# A nanobody against ApaG

The target was the Co2+/Mg2+ efflux protein ApaG from Thermaceae: MPIRNDIHVKVEVVYAQAHSRPGQHVFVYFITLENQGHETVQLLRREWFIQDGWGGVVHVEGEGVVGEKPILEPGQLYRYNSFCPLAHPPGLMWGFYTFQNMLGALFRVEIPAFALRLPDAHRTLN

The starting binder was this nanobody: QVQLVESGGGLVQPGGSLRLSCAASGFFLDLYEMYWVRQAPGKGPEWLSHMTALEGDTKYTDSVKGRFTISRDNAKNTLYLQMNSLKPDDTAVYYCVAVNDLSDDNDYWGQGTQVTVSS

Computed backbone of the complex, before any changes:
């Protein structure tokens, strides 16, 4: 399955302090997908790799994203968000989307690696 | 022990109203994409309404648009479906569904609550 780079993936990450507690840190990631190519495509599957601060890697895959299989026309944007619980920050996430064009050809798009870091490593709580 | 529990169903006359609740435990409901789904006898599931994670933007299928309202109370960790102007065709079991990008293919479903619209 070929890898293409004409579907742009932007990732923004925030720490969700209100949803976090000792031993379970919640990071919200915001995804923007932009079809910079010339053909209409549909997102069919996502694949994630999640590494925590202890080095363990978890692999997750499934159909669509957040219950949808968005169709992107040339120039169209699609945005969604989800979250990652993490016991041992800092962590790292990366992965792939699988897309299909209107002729049924499948291709992958890389999700660039992004860090899951606590907002202030020098902040001390007494 | 992630759990979703629907309630508030019952028998109602045509034109009436009901408010369904979906109480979540074991997770923060506002982190998930939330859906209301109904299944009438002899039909496949119909995905009625969607509320996005965090921002809470809403979408509705045409059959319920203007009559049903999805809402969320984060302090109570509960999703609602306000159903107005009910019709016999709205008779079904109603489910809430929680979807997350990292939950593999396993959406969380409640047990369902029955709504019956009849004279």
């Amino acid at each position: 399955m070929p890898i293409r780079n004409d579907i742009h993936v932007k990732v923004e990450v925030v720490y969700a302090q209100a949803h976090s507690r000792p031993g379970q840190h919640v990071f919200v990631y915001f995804i923007t997908l932009e079809n910079q190519g010339h053909e209409t495509v549909q997102l069919l599957r996502r694949e994630w790799f999640i590494q925590d601060g202890w080095g363990g890697v978890v692999h997750v895959e499934g159909e669509g994203v957040v219950g949808e299989k968005p169709i992107l026309e040339p120039g169209q944007l699609y945005r969604y968000n989800s979250f990652c619980p993490l016991a041992h920050p800092p962590g790292l996430m990366w992965g792939f989307y699988t897309f299909q064009n209107m002729l049924g050809a499948l291709f992958r798009v890389e999700i660039p690696a992004f860090a899951l870091r606590l907002p202030d490593a020098h902040r001390t709580l007494n | 022990q992630v759990q979703l529990v629907e309630s508030g169903g019952g028998l109602v006359q045509p034109g009436g109203s009901l408010r369904l609740s979906c109480a979540a435990s074991g997770f923060f409901l506002d982190l998930y994409e939330m859906y209301w789904v109904r299944q009438a006898p002899g039909k496949g599931p119909e995905w009625l309404s969607h509320m996005t994670a965090l921002e809470g933007d809403t979408k509705y299928t045409d059959s319920v648009k203007g009559r049903f309202t999805i809402s969320r109370d984060n302090a109570k960790n509960t999703l609602y479906l306000q159903m107005n102007s009910l019709k016999p065709d709205d008779t079904a079991v109603y489910y809430c569904v929680a979807v997350n990008d990292l939950s593999d293919d396993n959406d969380y479903w409640g047990q369902g609550t029955q709504v019956t619209v009849s004279s």

The site lay mostly on target strands, with helical His19 and a loop from Val65 to Glu68 alongside. The binder's CDR1 met target His19, Phe83 and Val66, CDR2 touched target Val28, and CDR3 reached target Arg46, Trp48 and their neighbours. Numbering is sequential along each chain, without an antibody scheme, and all swaps are in the binder.

Every structure and binding outcome here was computed, not measured.

## p.Tyr35Val + p.Leu102Phe

This pair likely made the binder far looser than the starting design, which remained the current lead. Tyr35 in CDR1 had hydrogen-bonded to the backbone of target Val66, which valine's side chain cannot do. Leu102 in CDR3 had nestled against target Trp48, Cys84 and Met93, where a ring might crowd. No reliable pose emerged to test either idea.

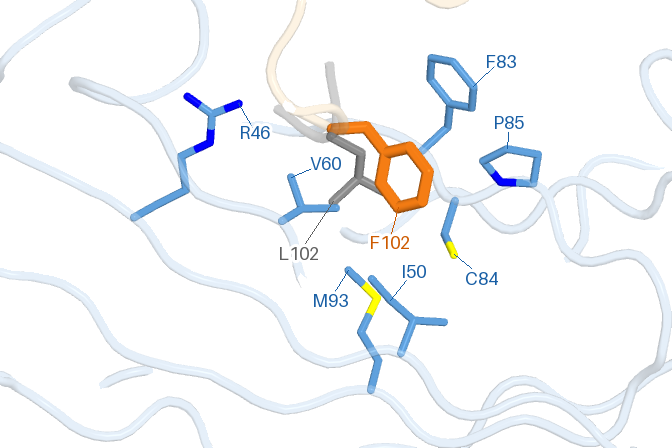
The p.Leu102Phe swap near target Ile50, Cys84 and Met93, with the old side chain gray, the new orange and target residues blue. The close-ups each come from a single predicted structure, whose polar contacts are dashed; the description keeps to bonds found in a majority of the models.

## p.Asp101Asn + p.Asp104Lys

Against the current lead, this candidate's predicted binding was judged far worse, and its placement was uncertain. Asp101 in CDR3 had formed a salt bridge with target Arg46 and hydrogen bonds with target Tyr29, Trp48 and Tyr80. Asparagine keeps the shape but drops the charge. Lysine, replacing the peripheral Asp104, may also have been repelled by that arginine.

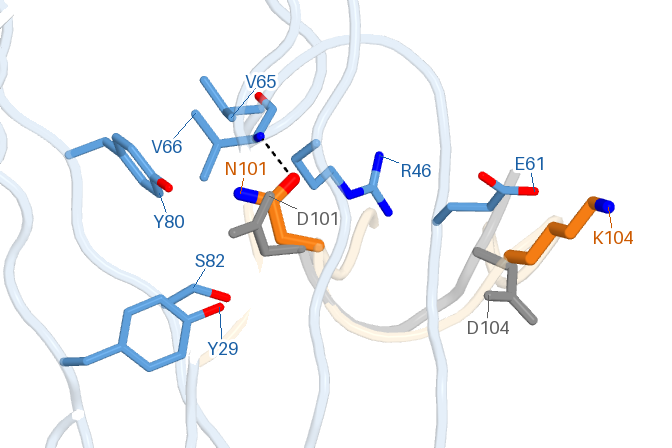
The p.Asp101Asn + p.Asp104Lys swaps near target Tyr29, Arg46, Glu61 and Tyr80.

## p.Asp30Tyr + p.Tyr35His

I read this pair as a large predicted loss for binding. Both CDR1 residues had made hydrogen bonds, Asp30 to target His19 and Tyr35 to the target's Val66 backbone. Tyrosine is much bulkier than aspartate and histidine shorter than tyrosine, so both bonds may have suffered, though no dependable pose showed it.

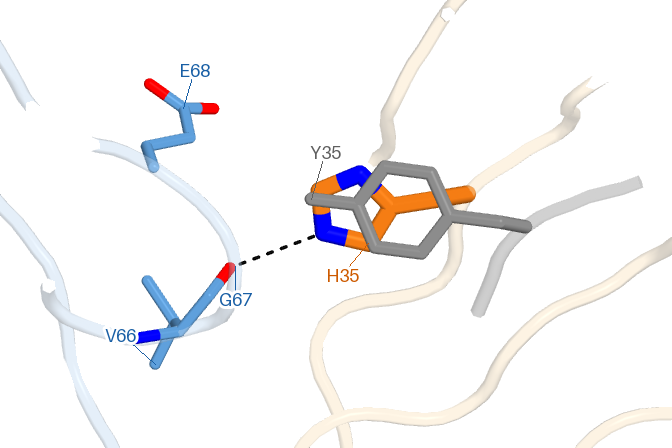
The p.Tyr35His swap beside target Val66, Gly67 and Glu68.

## p.Asp30Ile + p.Asp105Asn

For this candidate, we expected binding far weaker than the current lead's. Isoleucine could not supply Asp30's hydrogen bond to target His19, whereas Asp105 in CDR3 had only brushed target Glu61 to Glu63. That made position 30 the readier suspect, but the complex could not be modelled with confidence.

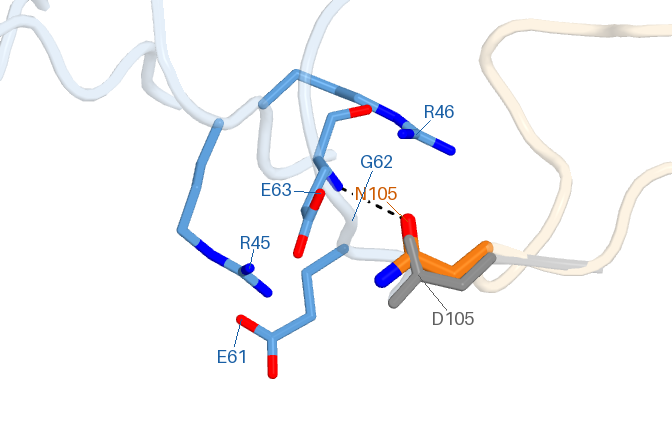
The p.Asp105Asn swap near target Arg46 and Glu61 to Glu63.

## p.Tyr32Phe + p.Asn100Ala

These swaps likely made the binder tighter, and the candidate became the current lead. Phe32 in CDR1 kept tyrosine's packing against target Phe83, so the hydroxyl seemed dispensable. Ala100 in CDR3 gave up asparagine's hydrogen bond to target Ser82 and only grazed the surface, while binder Leu102 gained contact with target Ile50. Perhaps CDR3 settled better, although neither swap was tested alone.

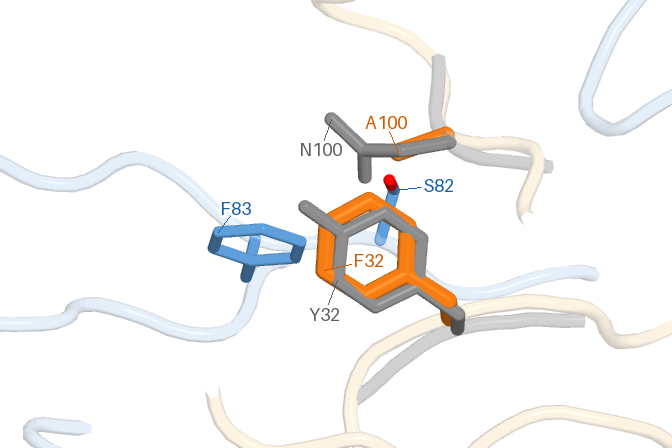
The p.Tyr32Phe + p.Asn100Ala swaps beside target Ser82 and Phe83.

## p.Phe28Tyr + p.His50Asn + p.Asp101Gln + p.Asp105Thr

Compared with the current lead, predicted binding was judged far worse, with no trustworthy pose. Phe28 had rested on target His19, His50 in CDR2 had skimmed target Glu68, and Asp105 now hydrogen-bonded to the target's Glu63 backbone. Neutral glutamine at 101 could not keep the salt bridge to target Arg46, one plausible cause among several.

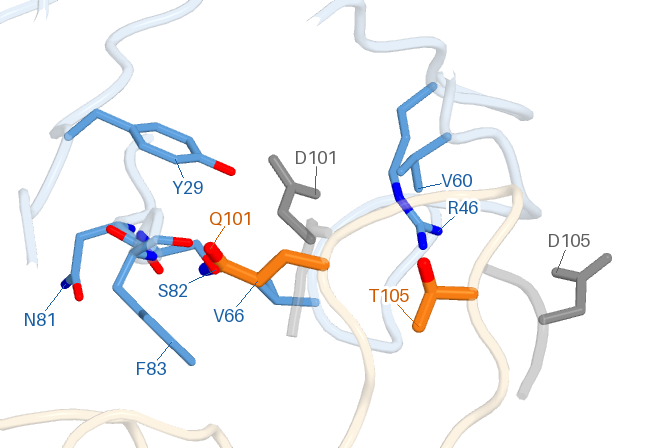
The p.Asp101Gln + p.Asp105Thr swaps, laid onto the earlier pose, near target Tyr29, Arg46 and Ser82.

## p.Tyr35Trp + p.Ala53Val

To my eye, this was a large loss in modelled binding, and no convincing complex formed. Tryptophan can donate a hydrogen bond, but probably not from where Tyr35's hydroxyl had met the target's Val66 backbone. Valine also added bulk in CDR2, where Ala53 had lain lightly against target Asn81.

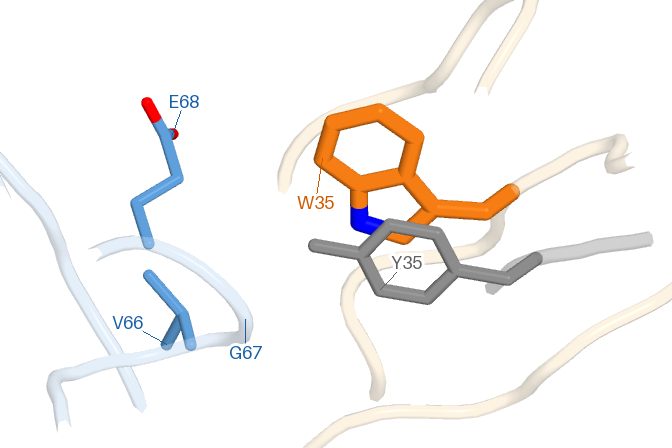
The p.Tyr35Trp swap beside target Val66, Gly67 and Glu68.

## p.Asp30Asn + p.Phe32Ile

We expected this candidate to bind far more weakly than the current lead. Asp30 had packed against and hydrogen-bonded to target His19, and Phe32 had lain against target Phe83. The swaps removed a charge and an aromatic ring. Either might have mattered, and the pose was too uncertain to tell.

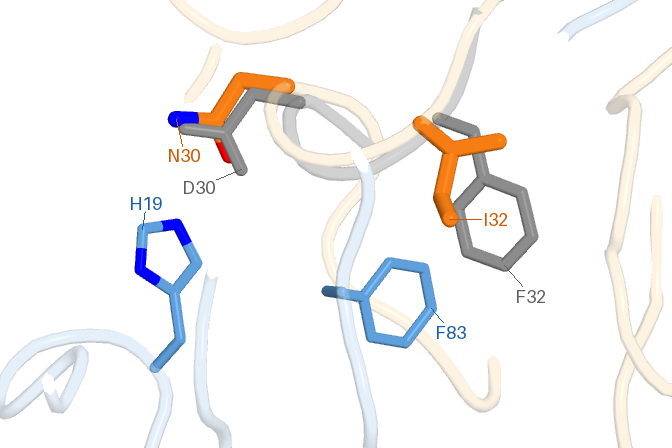
The p.Asp30Asn + p.Phe32Ile swaps, laid onto the earlier pose, beside target His19 and Phe83.

## p.Asp101Trp + p.Leu102Met

This pair likely left the binder far looser than the current lead, and it found no credible pose. Tryptophan put a large, uncharged ring where a small carboxylate had engaged target Arg46 and nearby hydrogen-bond donors. Methionine stayed hydrophobic but lacked the branched shape with which Leu102 had met target Trp48 and Ile50.

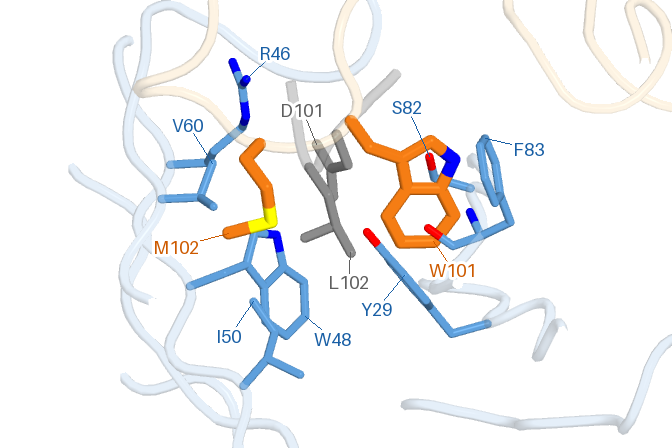
The p.Asp101Trp + p.Leu102Met swaps, laid onto the earlier pose, near target Arg46, Trp48 and Ile50.

## p.Phe28Ile + p.Lys59Tyr

Set against the current lead, this candidate's computed binding was judged far worse. Ile28 still touched target His19, but binder Asp30 lost its packing there and binder Leu31 lost target Val26, suggesting that CDR1 had shifted. In CDR2, Lys59 had just reached the oppositely charged target Glu68, while tyrosine made no lasting contact.

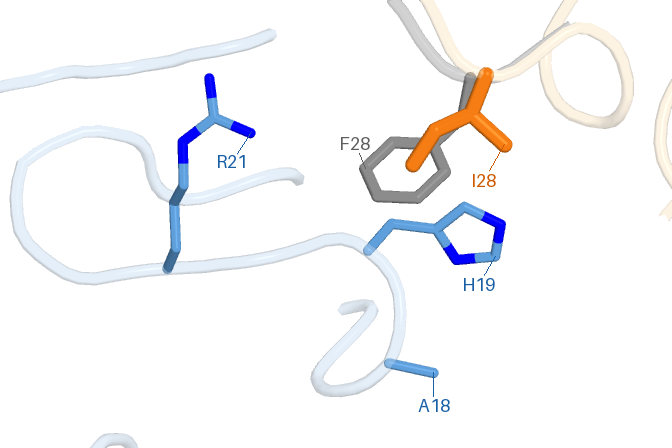
The p.Phe28Ile swap beside target Ala18, His19 and Arg21.

## p.Asp30Pro + p.Ala53Asn + p.Ala100Trp + p.Asp101His

I took this set as a large predicted loss for binding. It removed the carboxylates that had engaged target His19 and Arg46, and enlarged alanines lying close to target Asn81 and Phe83. With no reliable pose, lost bonds could not be distinguished from crowding.

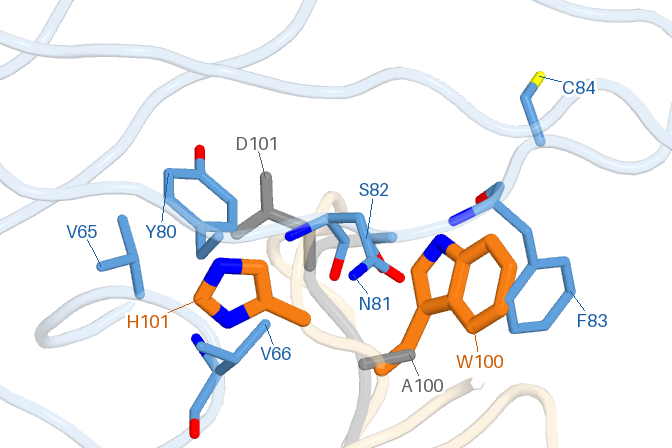
The p.Ala100Trp + p.Asp101His swaps, laid onto the earlier pose, near target Tyr80, Ser82 and Phe83.

## p.Leu31Met + p.Lys59Asp

Here we expected weaker binding than the current lead's. Met31 in CDR1 kept leucine's contacts with target His19 and Phe83 but lost target Val26. Asp59 brought a like charge toward target Glu68 and held no contact. Binder Tyr35 gained a hydrogen bond to that glutamate, apparently too little to compensate.

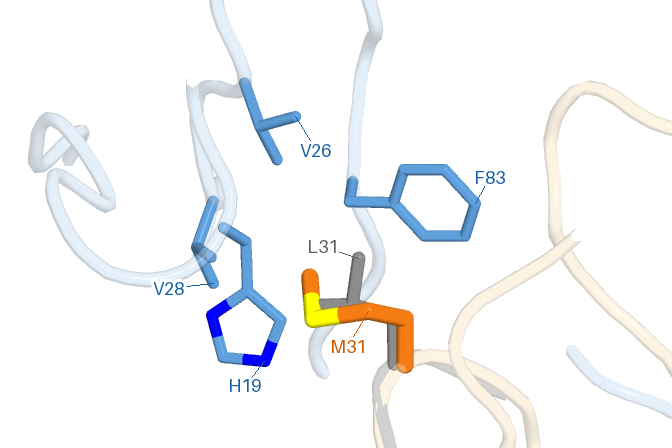
The p.Leu31Met swap among target His19, Val26 and Phe83.

## p.Tyr35Met + p.Val99Ile + p.Asp101Trp + p.Asp104Glu

Together these likely made the binder far looser, leaving its position unresolved. Methionine and tryptophan removed the groups that had bonded to the target's Val66 backbone and Arg46, respectively. The other swaps were milder, each adding a carbon in CDR3: Val99 had packed against target Val66, and Asp104 had made a backbone hydrogen bond with target Arg46.

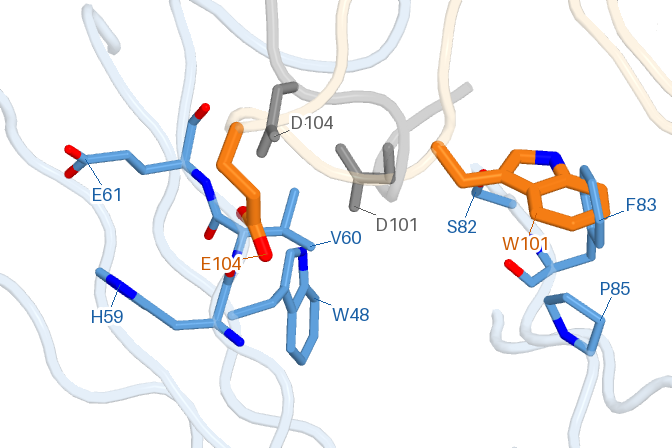
The p.Asp101Trp + p.Asp104Glu swaps, laid onto the earlier pose, near target Trp48, Glu61 and Ser82.

## p.Glu33His + p.Ala100Glu

This candidate's predicted binding was judged far better than the current lead's, and it took over. His33 in CDR1 preserved glutamate's packing on target Val66 and added a hydrogen bond to the target's Asn81 backbone. Glu100 lay against target Phe83, which alanine had scarcely reached. Either new contact could have helped.

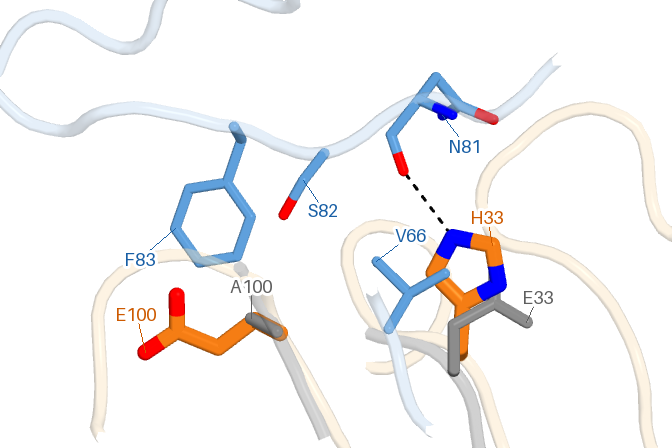
The p.Glu33His + p.Ala100Glu swaps near target Val66, Asn81 and Phe83.

## p.Val99Ile + p.Glu100Ala + p.Asp104Pro + p.Asp107Lys

As I saw it, these were a predicted gain for binding, and all were carried forward. Ile99 extended valine's packing from target Val66 to Gly67. Ala100 kept the contact with target Phe83, which evidently did not require glutamate. Pro104 surrendered a hydrogen bond to the target's Glu61 backbone, and position 107 had no stable contact before or after. Binder Asp101 gained packing against target Arg46, perhaps because proline stiffened CDR3.

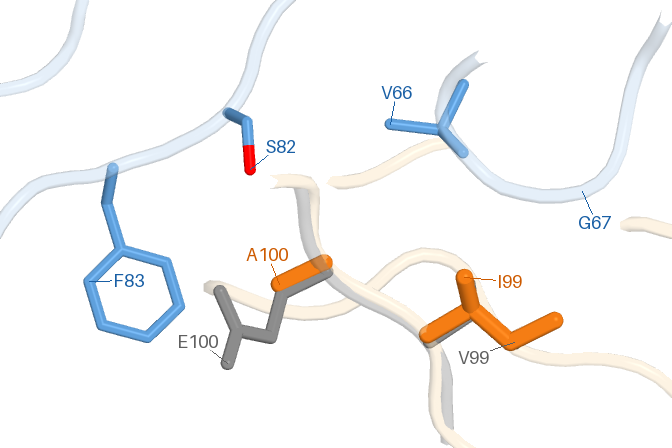
The p.Val99Ile + p.Glu100Ala swaps near target Val66, Gly67 and Phe83.

## p.Leu31Val + p.Leu54His

For this pair, we expected binding weaker than the current lead's. Val31 retained target His19 and Phe83 but, like methionine earlier, missed target Val26. His54 in CDR2 touched target Val28 as leucine had, though with a more polar side chain. Binder Tyr35 and Asp101 also lost packing against target Gly67 and Tyr29, respectively, suggesting a wider loosening.

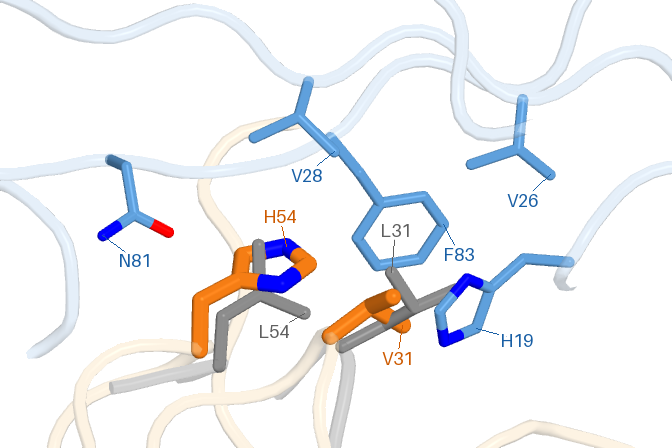
The p.Leu31Val + p.Leu54His swaps near target His19, Val26, Val28 and Phe83.

## The resulting design

The best design carried p.Tyr32Phe + p.Glu33His + p.Val99Ile + p.Asn100Ala + p.Asp104Pro + p.Asp107Lys. Its interface was confidently modelled, and its predicted binding was far better than at the start.

Its sequence was: QVQLVESGGGLVQPGGSLRLSCAASGFFLDLFHMYWVRQAPGKGPEWLSHMTALEGDTKYTDSVKGRFTISRDNAKNTLYLQMNSLKPDDTAVYYCVAIADLSPDNKYWGQGTQVTVSS

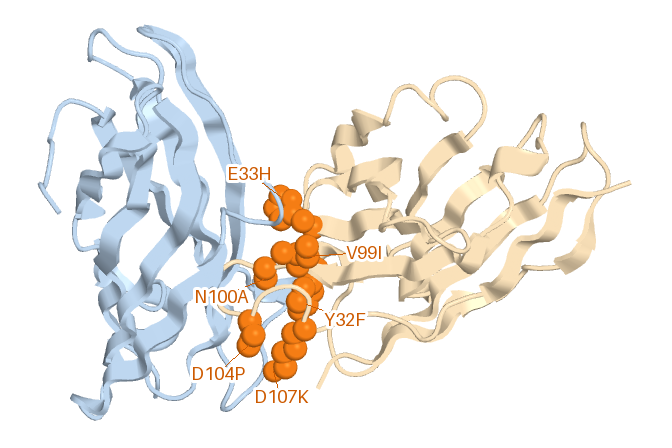
The final complex, with the target pale blue, the binder pale orange and side chains that differ from the start as orange spheres.

## What the target asked of a binder

The predictions favored a small carboxylate at binder position 101, paired with target Arg46 and hydrogen-bonded to target Tyr29, Trp48 and Tyr80. Beside it, Leu102 suited the hydrophobic patch of target Trp48, Ile50, Cys84 and Met93.

In CDR1, they favored Phe28 and Asp30 against target His19, Leu31 reaching target Val26, and an aromatic residue at 32 against target Phe83. His33 and Tyr35 supplied hydrogen bonds to the target backbone. Elsewhere, binder Ile99 covered target Val66 and Gly67, and alanine sufficed at 100. Binder Lys59 and Asp105 ended in salt bridges with target Glu68 and Arg46, respectively.

The predictions argued against removing the charge at binder positions 30, 59 or 101, replacing Tyr35, or reshaping Leu31 and Leu102. Because swaps always came in combinations, each of these preferences remains an inference.